User: Which surface does this antibody Fv cover on its target, an Inhibitor I9 domain-containing protein from Nocardia?

Target: MQNDSTVFRVRFIPLIDKPSGEDESEFTSRLKSVGAMVIYGEYPDAVTIGATTQAADHIAELPFVRTVDVVIED

Starting Fv: VH: QVQLVQSGAEVVKPGASVKVSCKASGYTFTTYLLHWVRQAPGQGLEWIGSISPLEELTNYAQKFQGRATLTVDTSISTAYMELSRLRSDDTAVYYCTRNSKDYFLYMAVWGKGTTVTVSS VL: DIVMTQTPLSLSVTPGQPASISCKSSQSLVNKYGITFLSWYLQKPGQSPQSLIYKASKRASGVPDRFSGSGSGTDFTLKISRVEAEDVGVYYCGQGLFFPITFGSGTKVEIK

Co-folded model of the target and the binder:
């Protein structure tokens, strides 16, 4: 299970005419509940998180999250 | 240039608390994970905890849970580590560190350290 | 918690000769995507630690190419191809895949 942790990039649905405060609070709450932690970035820009795959999947379920992708750097 | 400037040395008595500061400059403070690590005299490195400054999400090593408190003041780009109920074996140099941008739990930048001495 | 075991605890090297430091973790530090979360740090006398190697083998900015890291899984090695006086200090491995973050006990490198 712990070998399943890695770094993901979270991208959000662009803000057009919606208040961002509730989505930001829900994002932060979901991170805490699944044990993920922001490594770099801030809502609504893309953020990099440390998480298990299961935690990343739960973050991807948020309606304002566009994508959650594994970060692979060479 | 990225800098982490830590507060000066502290001498405190057992049972008291200490609060060490770490002022960041040269980067956007809120976007990087910070860590606190200590090093007792002649010993290795020991992780105390981490804080995500914007969300104020924290994670602590179990031995420090309930004694260490990590906080930030984003208006002055400063992080704090408070350690309570000090004992003589808390004597150490306390470092703040900044994580890398895209790599999990890699301490890319280190402060110069704050010596905390606990003596009766 | 992941235990990081370094050997040797100290190393005395003739200038210009190679040095090799081993670090073993109690669990694999490779995630399912093949990324390795092992780093090396150097603490020179009287200084704070500085980053040296990340992802087991990638040199941090400004680190000379005489430093190389290798390994995968649980067994890692830091090599210095030709030790110089400025390389004296204590070398630590650290893992960054799991909380709590853990470090090896350190390897002190001295010049003979």
């Amino acid at each position: 299970m712990q070998n399943d942790s890695t770094v993901f990039r979270v991208r959000f649905i662009p803000l057009i005419d919606k208040p961002s405060g509730e989505d930001e609070s829900e994002f932060t709450s979901r991170l805490k509940s699944v044990g993920a932690m922001v490594i770099y970035g801030e809502y609504p820009d893309a953020v990099t998180i440390g998480a298990t795959t299961q935690a990343a999947d739960h973050i991807a379920e948020l309606p304002f999250v566009r994508t959650v992708d594994v970060v692979i750097e060479d | 240039q990225v800098q982490l400037v830590q507060s000066g040395a502290e001498v405190v008595k057992p049972g008291a608390s200490v609060k060490v500061s770490c002022k960041a400059s040269g980067y956007t403070f809120t976007t990087y994970l910070l860590h606190w690590v200590r090093q007792a005299p002649g010993q290795g490195l020991e992780w105390i905890g981490s804080i995500s400054p914007l969300e104020e999400l924290t994670n602590y090593a179990q031995k420090f849970q309930g004694r260490a408190t990590l906080t930030v003041d984003t208006s002055i780009s400063t992080a704090y580590m408070e350690l309570s109920r000090l004992r003589s074996d808390d004597t150490a140099v306390y470092y703040c560190t900044r994580n890398s941008k895209d790599y999990f739990l890699y301490m890319a930048v280190w402060g110069k350290g704050t010596t905390v001495t606990v003596s009766s | 918690d992941i235990v990081m075991t370094q050997t040797p605890l100290s190393l005395s090297v003739t200038p210009g000769q190679p040095a090799s430091i081993s670090c073993k973790s109690s669990q694999s530090l490779v995630n399912k995507y093949g990324i390795t979360f092992l780093s090396w740090y150097l603490q020179k006398p009287g200084q704070s630690p500085q980053s040296l190697i990340y992802k087991a083998s990638k040199r941090a900015s400004g680190v000379p190419d005489r430093f190389s890291g290798s390994g995968s899984g649980t067994d890692f090695t830091l090599k210095i191809s030709r030790v110089e006086a400025e390389d004296v200090g204590v070398y630590y491995c650290g893992q960054g895949l799991f909380f709590p973050i853990t470090f090896g006990s350190g390897t002190k490198v001295e010049i003979k």

Advisor: The heavy chain covers the strand and loop from Met37 to Glu42 and a neighbouring helix, while the light chain lies mainly over the target's two ends. Binder residues carry H: or L:, target residues have no prefix, and numbering is sequential along each chain. All structures and binding effects here are model predictions, not experimental findings.

User: What do H:L54Y and H:L57F do?

Advisor: H:Leu54 rests against Glu42, and H:Leu57 against Leu31 and Lys32. Predicted binding is stronger, so this mutant becomes the baseline. H:Tyr54 reaches the helix and hydrogen-bonds to Glu24 and the Tyr43 backbone, while H:Phe57 meets Gly35 and Met37. The tyrosine's reach may help, though neither mutation is isolated.

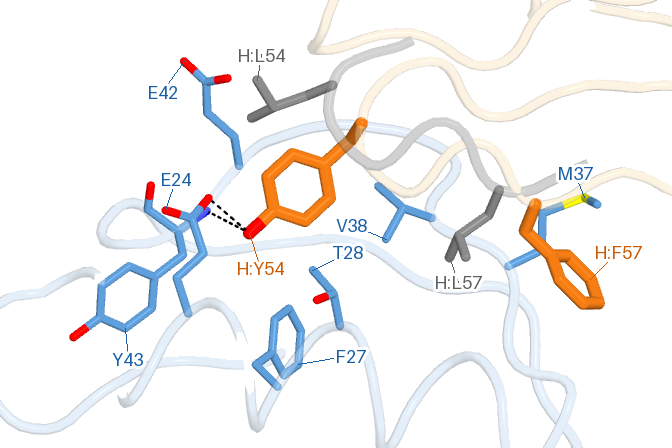
H:L54Y and H:L57F, old side chains gray and new orange, with target residues including Glu24, Met37 and Tyr43 in blue. Each close-up shows one of several predicted models, with close polar atoms joined by dashes; the text counts only contacts that most of the models share.

User: And H:S52N with H:K101G?

Advisor: H:Ser52 hydrogen-bonds to the Val38 backbone, and H:Lys101 lies against Tyr40. The predicted effect is strongly negative, with no reliable pose. Asparagine may crowd the strand, and glycine offers Tyr40 no side chain.

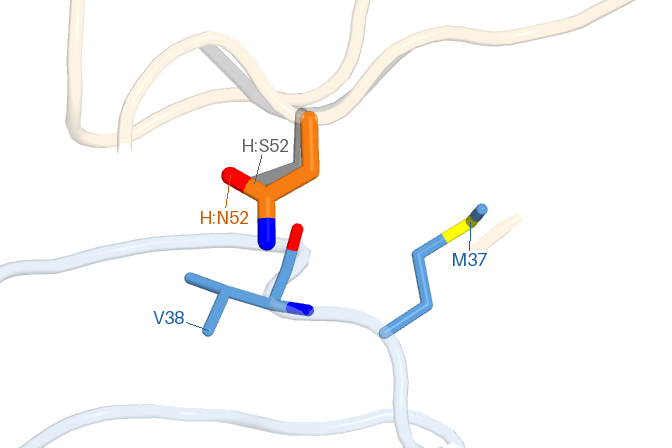
H:S52N overlaid on the baseline pose, near Met37 and Val38.

User: How about H:Y32K and L:K55T?

Advisor: H:Tyr32 contacts Tyr40, while L:Lys55 grazes Ile72 through Asp74. Predicted binding is much weaker, and placement is uncertain. Losing aromatic packing against Tyr40 could contribute.

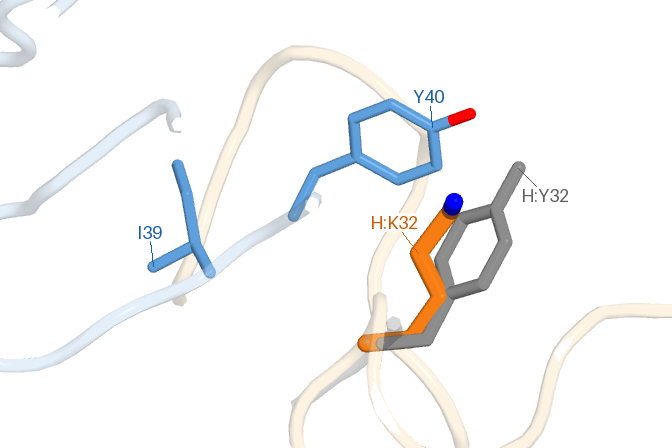
H:Y32K overlaid near Ile39 and Tyr40.

User: What about H:F104P with L:Y33E?

Advisor: H:Phe104 touches Ile39 and Gly50; L:Tyr33 touches Thr6 and Val70 and hydrogen-bonds to Thr53. This mutant badly underperforms in silico and has no dependable pose. Removing two rings and adding negative charge against an acidic target are plausible costs.

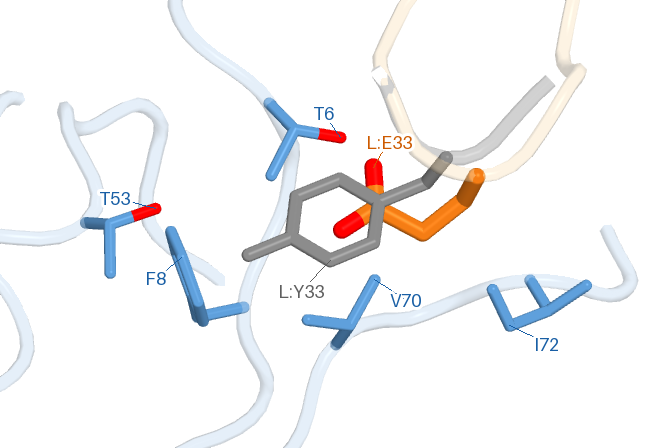
L:Y33E overlaid near Thr6, Thr53 and Val70.

User: And H:T28S plus H:K101E?

Advisor: H:Thr28 skims Glu42, and H:Lys101 leans on Tyr40. The modelled interaction gets far weaker, leaving the new contacts unclear. Both glycine and glutamate may lack lysine's packing at H:101, but each comes with another mutation.

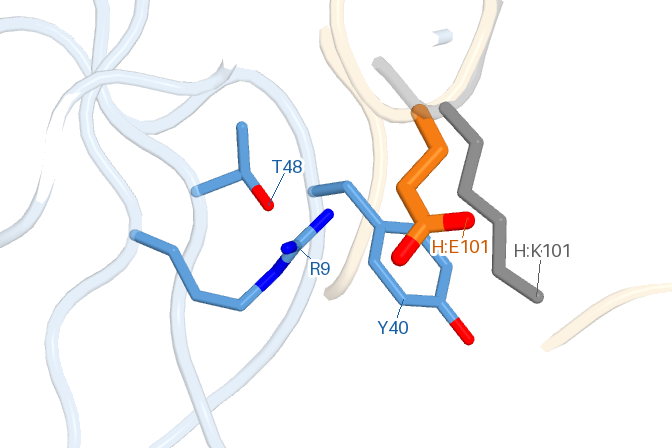
H:K101E overlaid near Arg9, Tyr40 and Thr48.

User: What happens with H:E55K and L:K32S?

Advisor: H:Glu55 hydrogen-bonds to the Val38 backbone, and L:Lys32 to Thr53. The predicted effect is positive, and both join the baseline. H:Lys55 lies along Glu24 and Thr28, H:Phe57 gains Thr28 and Leu31, and L:Ser32 brushes Asn3 and Asp4. Reversing the charge near acidic Glu24 may help.

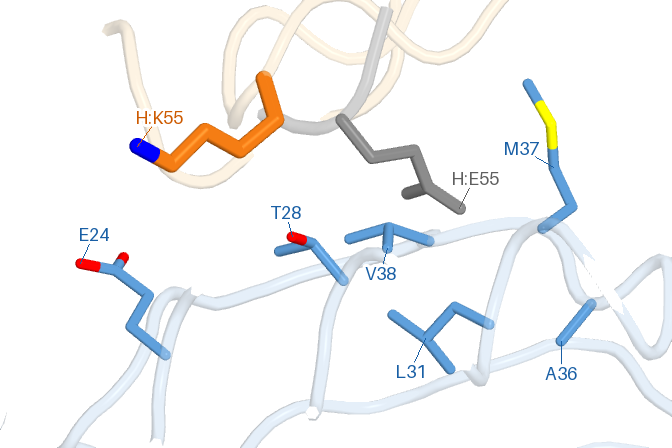
H:E55K with Glu24, Thr28 and Val38.

User: How do H:Y54Q and H:Y103K fare?

Advisor: H:Tyr54 hydrogen-bonds to Glu24 and contacts Thr28, Val38 and Glu42; H:Tyr103 grazes Val7 and Ile39. The mutant is expected to be a weaker binder. H:Gln54 makes only glancing contacts, H:Lys103 has no steady partner, and H:Asp102 loses its salt bridge to Arg9. Glutamine probably cannot replace the ring's broad surface.

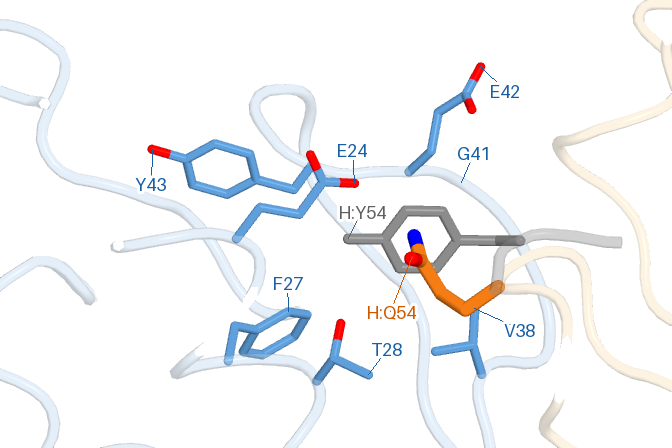
H:Y54Q with Glu24, Glu42 and Tyr43.

User: What of H:L33N, H:Y54L, L:Y33T and L:Y54D together?

Advisor: H:Leu33 covers Met37 and Ile39, H:Tyr54 spans helix and loop, and L:Tyr33 covers Thr6, Phe8 and Val70. Framework residue L:Tyr54 has no stable contact. Predicted binding is far weaker, without a trustworthy pose, perhaps because three packing side chains go at once.

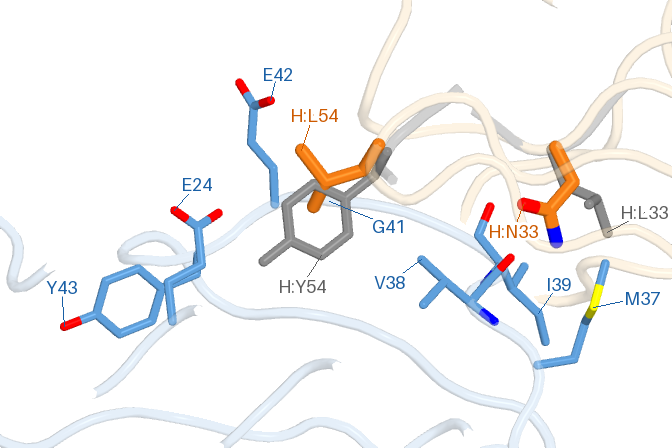
H:Y54L and H:L33N overlaid near Glu24, Met37 and Ile39.

User: And H:S50P with H:K55N?

Advisor: H:Ser50 brushes Met37, and H:Lys55 contacts Glu24 and Thr28. The predicted effect is strongly negative. H:Pro50 still brushes Met37, but H:Asn55 only skims the helix, where H:Tyr54 and H:Phe57 also lose some packing. Asparagine may be too short, and proline may distort the binder's backbone.

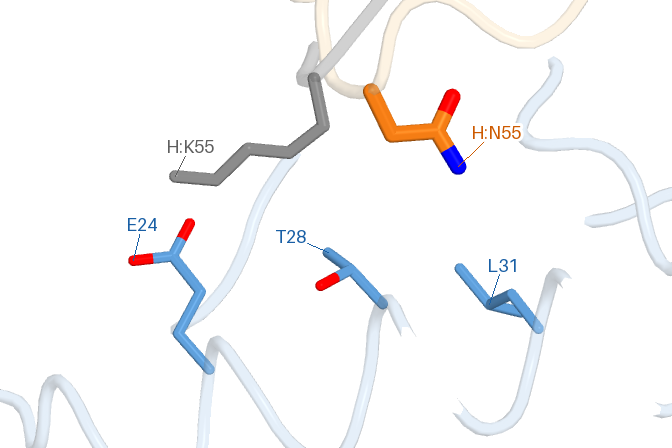
H:K55N with Glu24, Thr28 and Leu31.

User: What do H:T31K, H:I51L, H:Y106E and L:F98N give?

Advisor: H:Thr31 lies along Tyr40 to Glu42, pairing backbones with Gly41, and L:Phe98 touches Gln2 and Asn3. The other two lack steady contacts. This mutant outperforms the baseline in silico and replaces it. H:Lys31 keeps those contacts and adds a salt bridge to Asp45; the other new residues touch little or nothing, and H:Phe104 loses packing. The bridge is a plausible contributor, though four mutations arrive together.

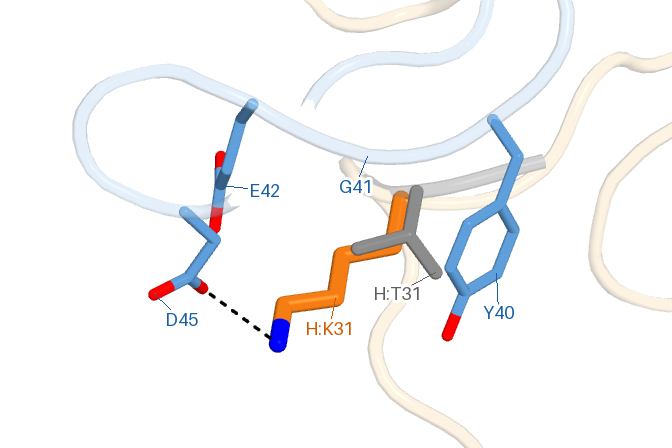
H:T31K with Tyr40, Gly41, Glu42 and Asp45.

User: How about H:Y32I and H:F57W?

Advisor: H:Tyr32 meets Tyr40, and H:Phe57 nestles among Thr28, Leu31, Lys32, Met37 and Val38. The modelled interaction gets much weaker. The pose shifts, with H:Ile32 still on Tyr40 but H:Trp57 retaining only Met37. Tryptophan may be too bulky between helix and strand.

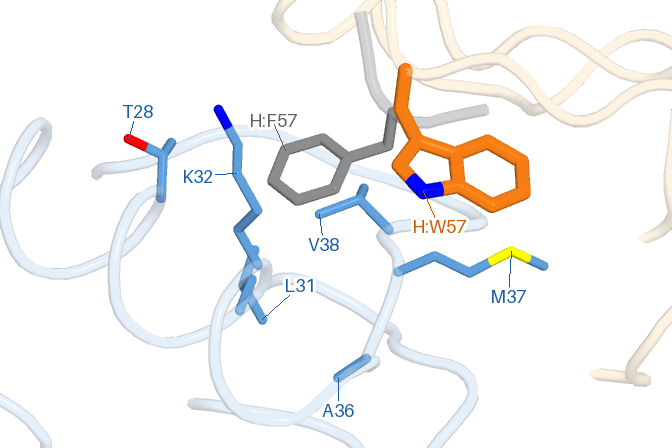
H:F57W with Thr28, Leu31 and Met37.

User: And H:T30H, H:L33K, H:Y54R and H:F57T?

Advisor: H:Thr30 hydrogen-bonds to Glu42, H:Leu33 contacts Ile39, and both aromatics engage the helix and Val38. This is expected to be a far weaker binder, with no settled pose. Charged or small side chains probably suit these packing sites poorly.

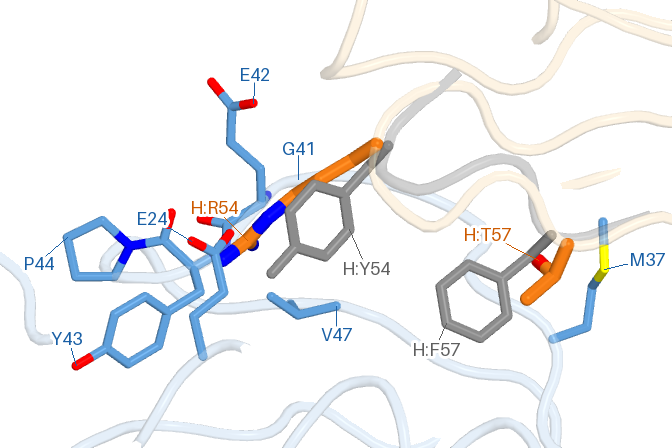
H:Y54R and H:F57T overlaid near Glu24, Met37 and Glu42.

User: What about H:K55R, L:Y33R, L:I35V and L:K55R?

Advisor: H:Lys55 contacts Glu24, Thr28 and Lys32; L:Tyr33 touches Val70 and shares Ile72 with L:Ile35; L:Lys55 forms a salt bridge with Glu73. Predicted binding is much weaker, and no clear pose emerges. Both lysine replacements preserve charge, so lost hydrophobic packing is a reasonable suspect.

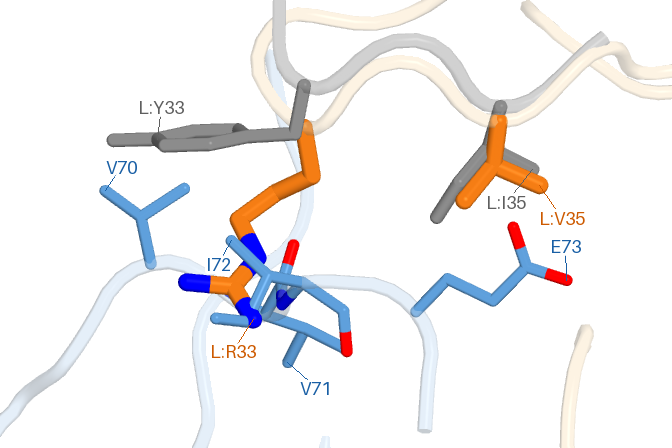
L:Y33R and L:I35V overlaid near Val70 and Ile72.

User: How do H:L51I, H:F57Y, H:T58A and H:L105Y fare?

Advisor: H:Leu51 and H:Thr58 graze Met37, H:Phe57 sits between helix and strand, and H:Leu105 touches Ile39. The mutant underperforms in silico by a wide margin and cannot be placed reliably. Either new tyrosine might crowd a nonpolar contact.

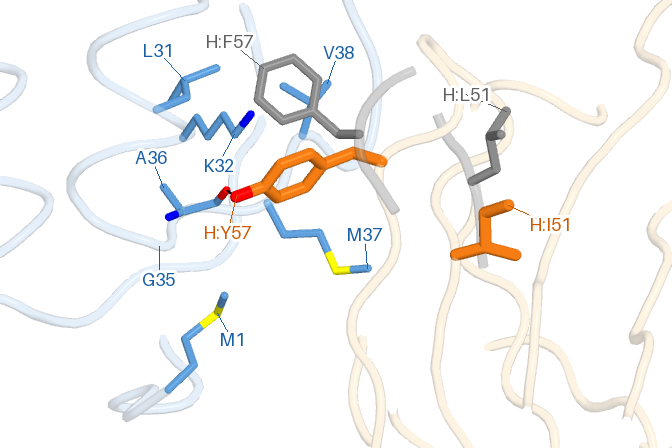
H:F57Y and H:L51I with Leu31, Met37 and Val38.

User: What does L:P100Q do alone?

Advisor: L:Pro100 makes no lasting target contact. The modelled interaction gets stronger, making this the baseline. L:Gln100 has no steady contact either, but H:Leu33 and H:Phe104 gain Met37 and L:Asn31 hydrogen-bonds to the Ser5 backbone, while some other packing disappears. The effect may be indirect; the contacts do not clearly explain it.

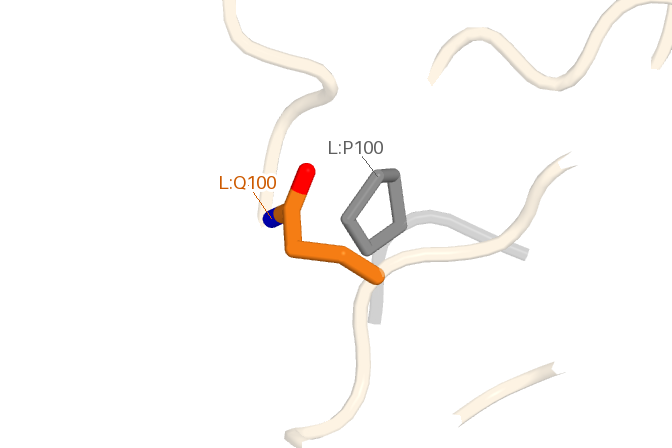
L:P100Q, with no target residue close enough to draw.

User: And H:L33P with H:Y54D?

Advisor: H:Leu33 covers Met37 and pairs backbones with Ile39, while H:Tyr54 hydrogen-bonds to Glu24 and the Tyr43 backbone. The predicted effect is strongly negative. H:Pro33 touches Val38 and Ile39 without the backbone bond, and H:Asp54 merely grazes Thr28. Proline's missing amide hydrogen and repulsion between aspartate and nearby glutamates are likely reasons.

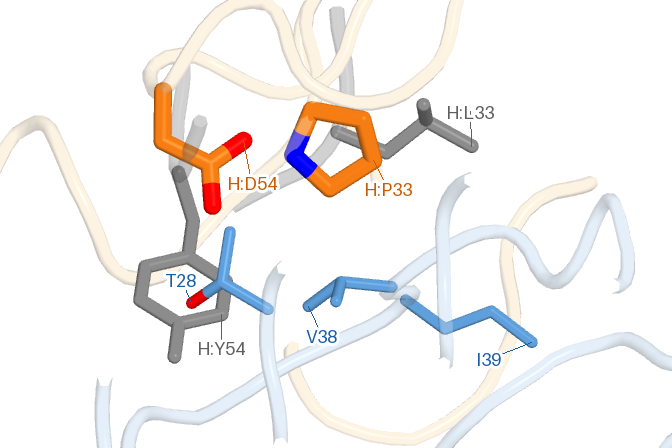
H:Y54D and H:L33P near Thr28, Val38 and Ile39, with the old binder overlaid on the new pose.

User: Which design is best overall?

Advisor: The baseline carrying H:T31K, H:I51L, H:L54Y, H:E55K, H:L57F, H:Y106E, L:K32S, L:F98N and L:P100Q. Its predicted binding is far stronger than the starting design's, and its interface is confidently modelled.

Final Fv: VH: QVQLVQSGAEVVKPGASVKVSCKASGYTFTKYLLHWVRQAPGQGLEWIGSLSPYKEFTNYAQKFQGRATLTVDTSISTAYMELSRLRSDDTAVYYCTRNSKDYFLEMAVWGKGTTVTVSS VL: DIVMTQTPLSLSVTPGQPASISCKSSQSLVNSYGITFLSWYLQKPGQSPQSLIYKASKRASGVPDRFSGSGSGTDFTLKISRVEAEDVGVYYCGQGLNFQITFGSGTKVEIK

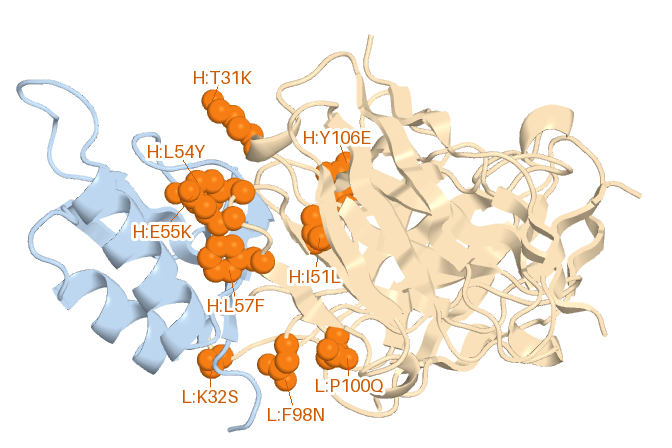
The final complex, target pale blue and binder pale orange, with side chains that differ from the start as orange spheres.

User: So what does this target want from a binder?

Advisor: The predictions favor backbone pairing from H:Lys31 and H:Leu33 to Gly41 and Ile39, surrounded by well-fitted packing: leucine at H:33, tyrosine at H:54 for its ring and hydrogen bonds, and phenylalanine at H:57 between helix and strand. H:Tyr32 and H:Lys101 cover Tyr40, while L:Tyr33 covers Thr6, Phe8 and Val70. They also favor complementary charge, with lysines at H:31 and H:55 near Asp45 and Glu24, and H:Asp102 opposite Arg9.

They disfavor proline or polar residues at H:33, nonaromatic residues at H:54 or L:33, bulkier or more polar ones at H:57, and glycine or glutamate at H:101. These mutations all come in combinations, so each single-position preference remains an inference.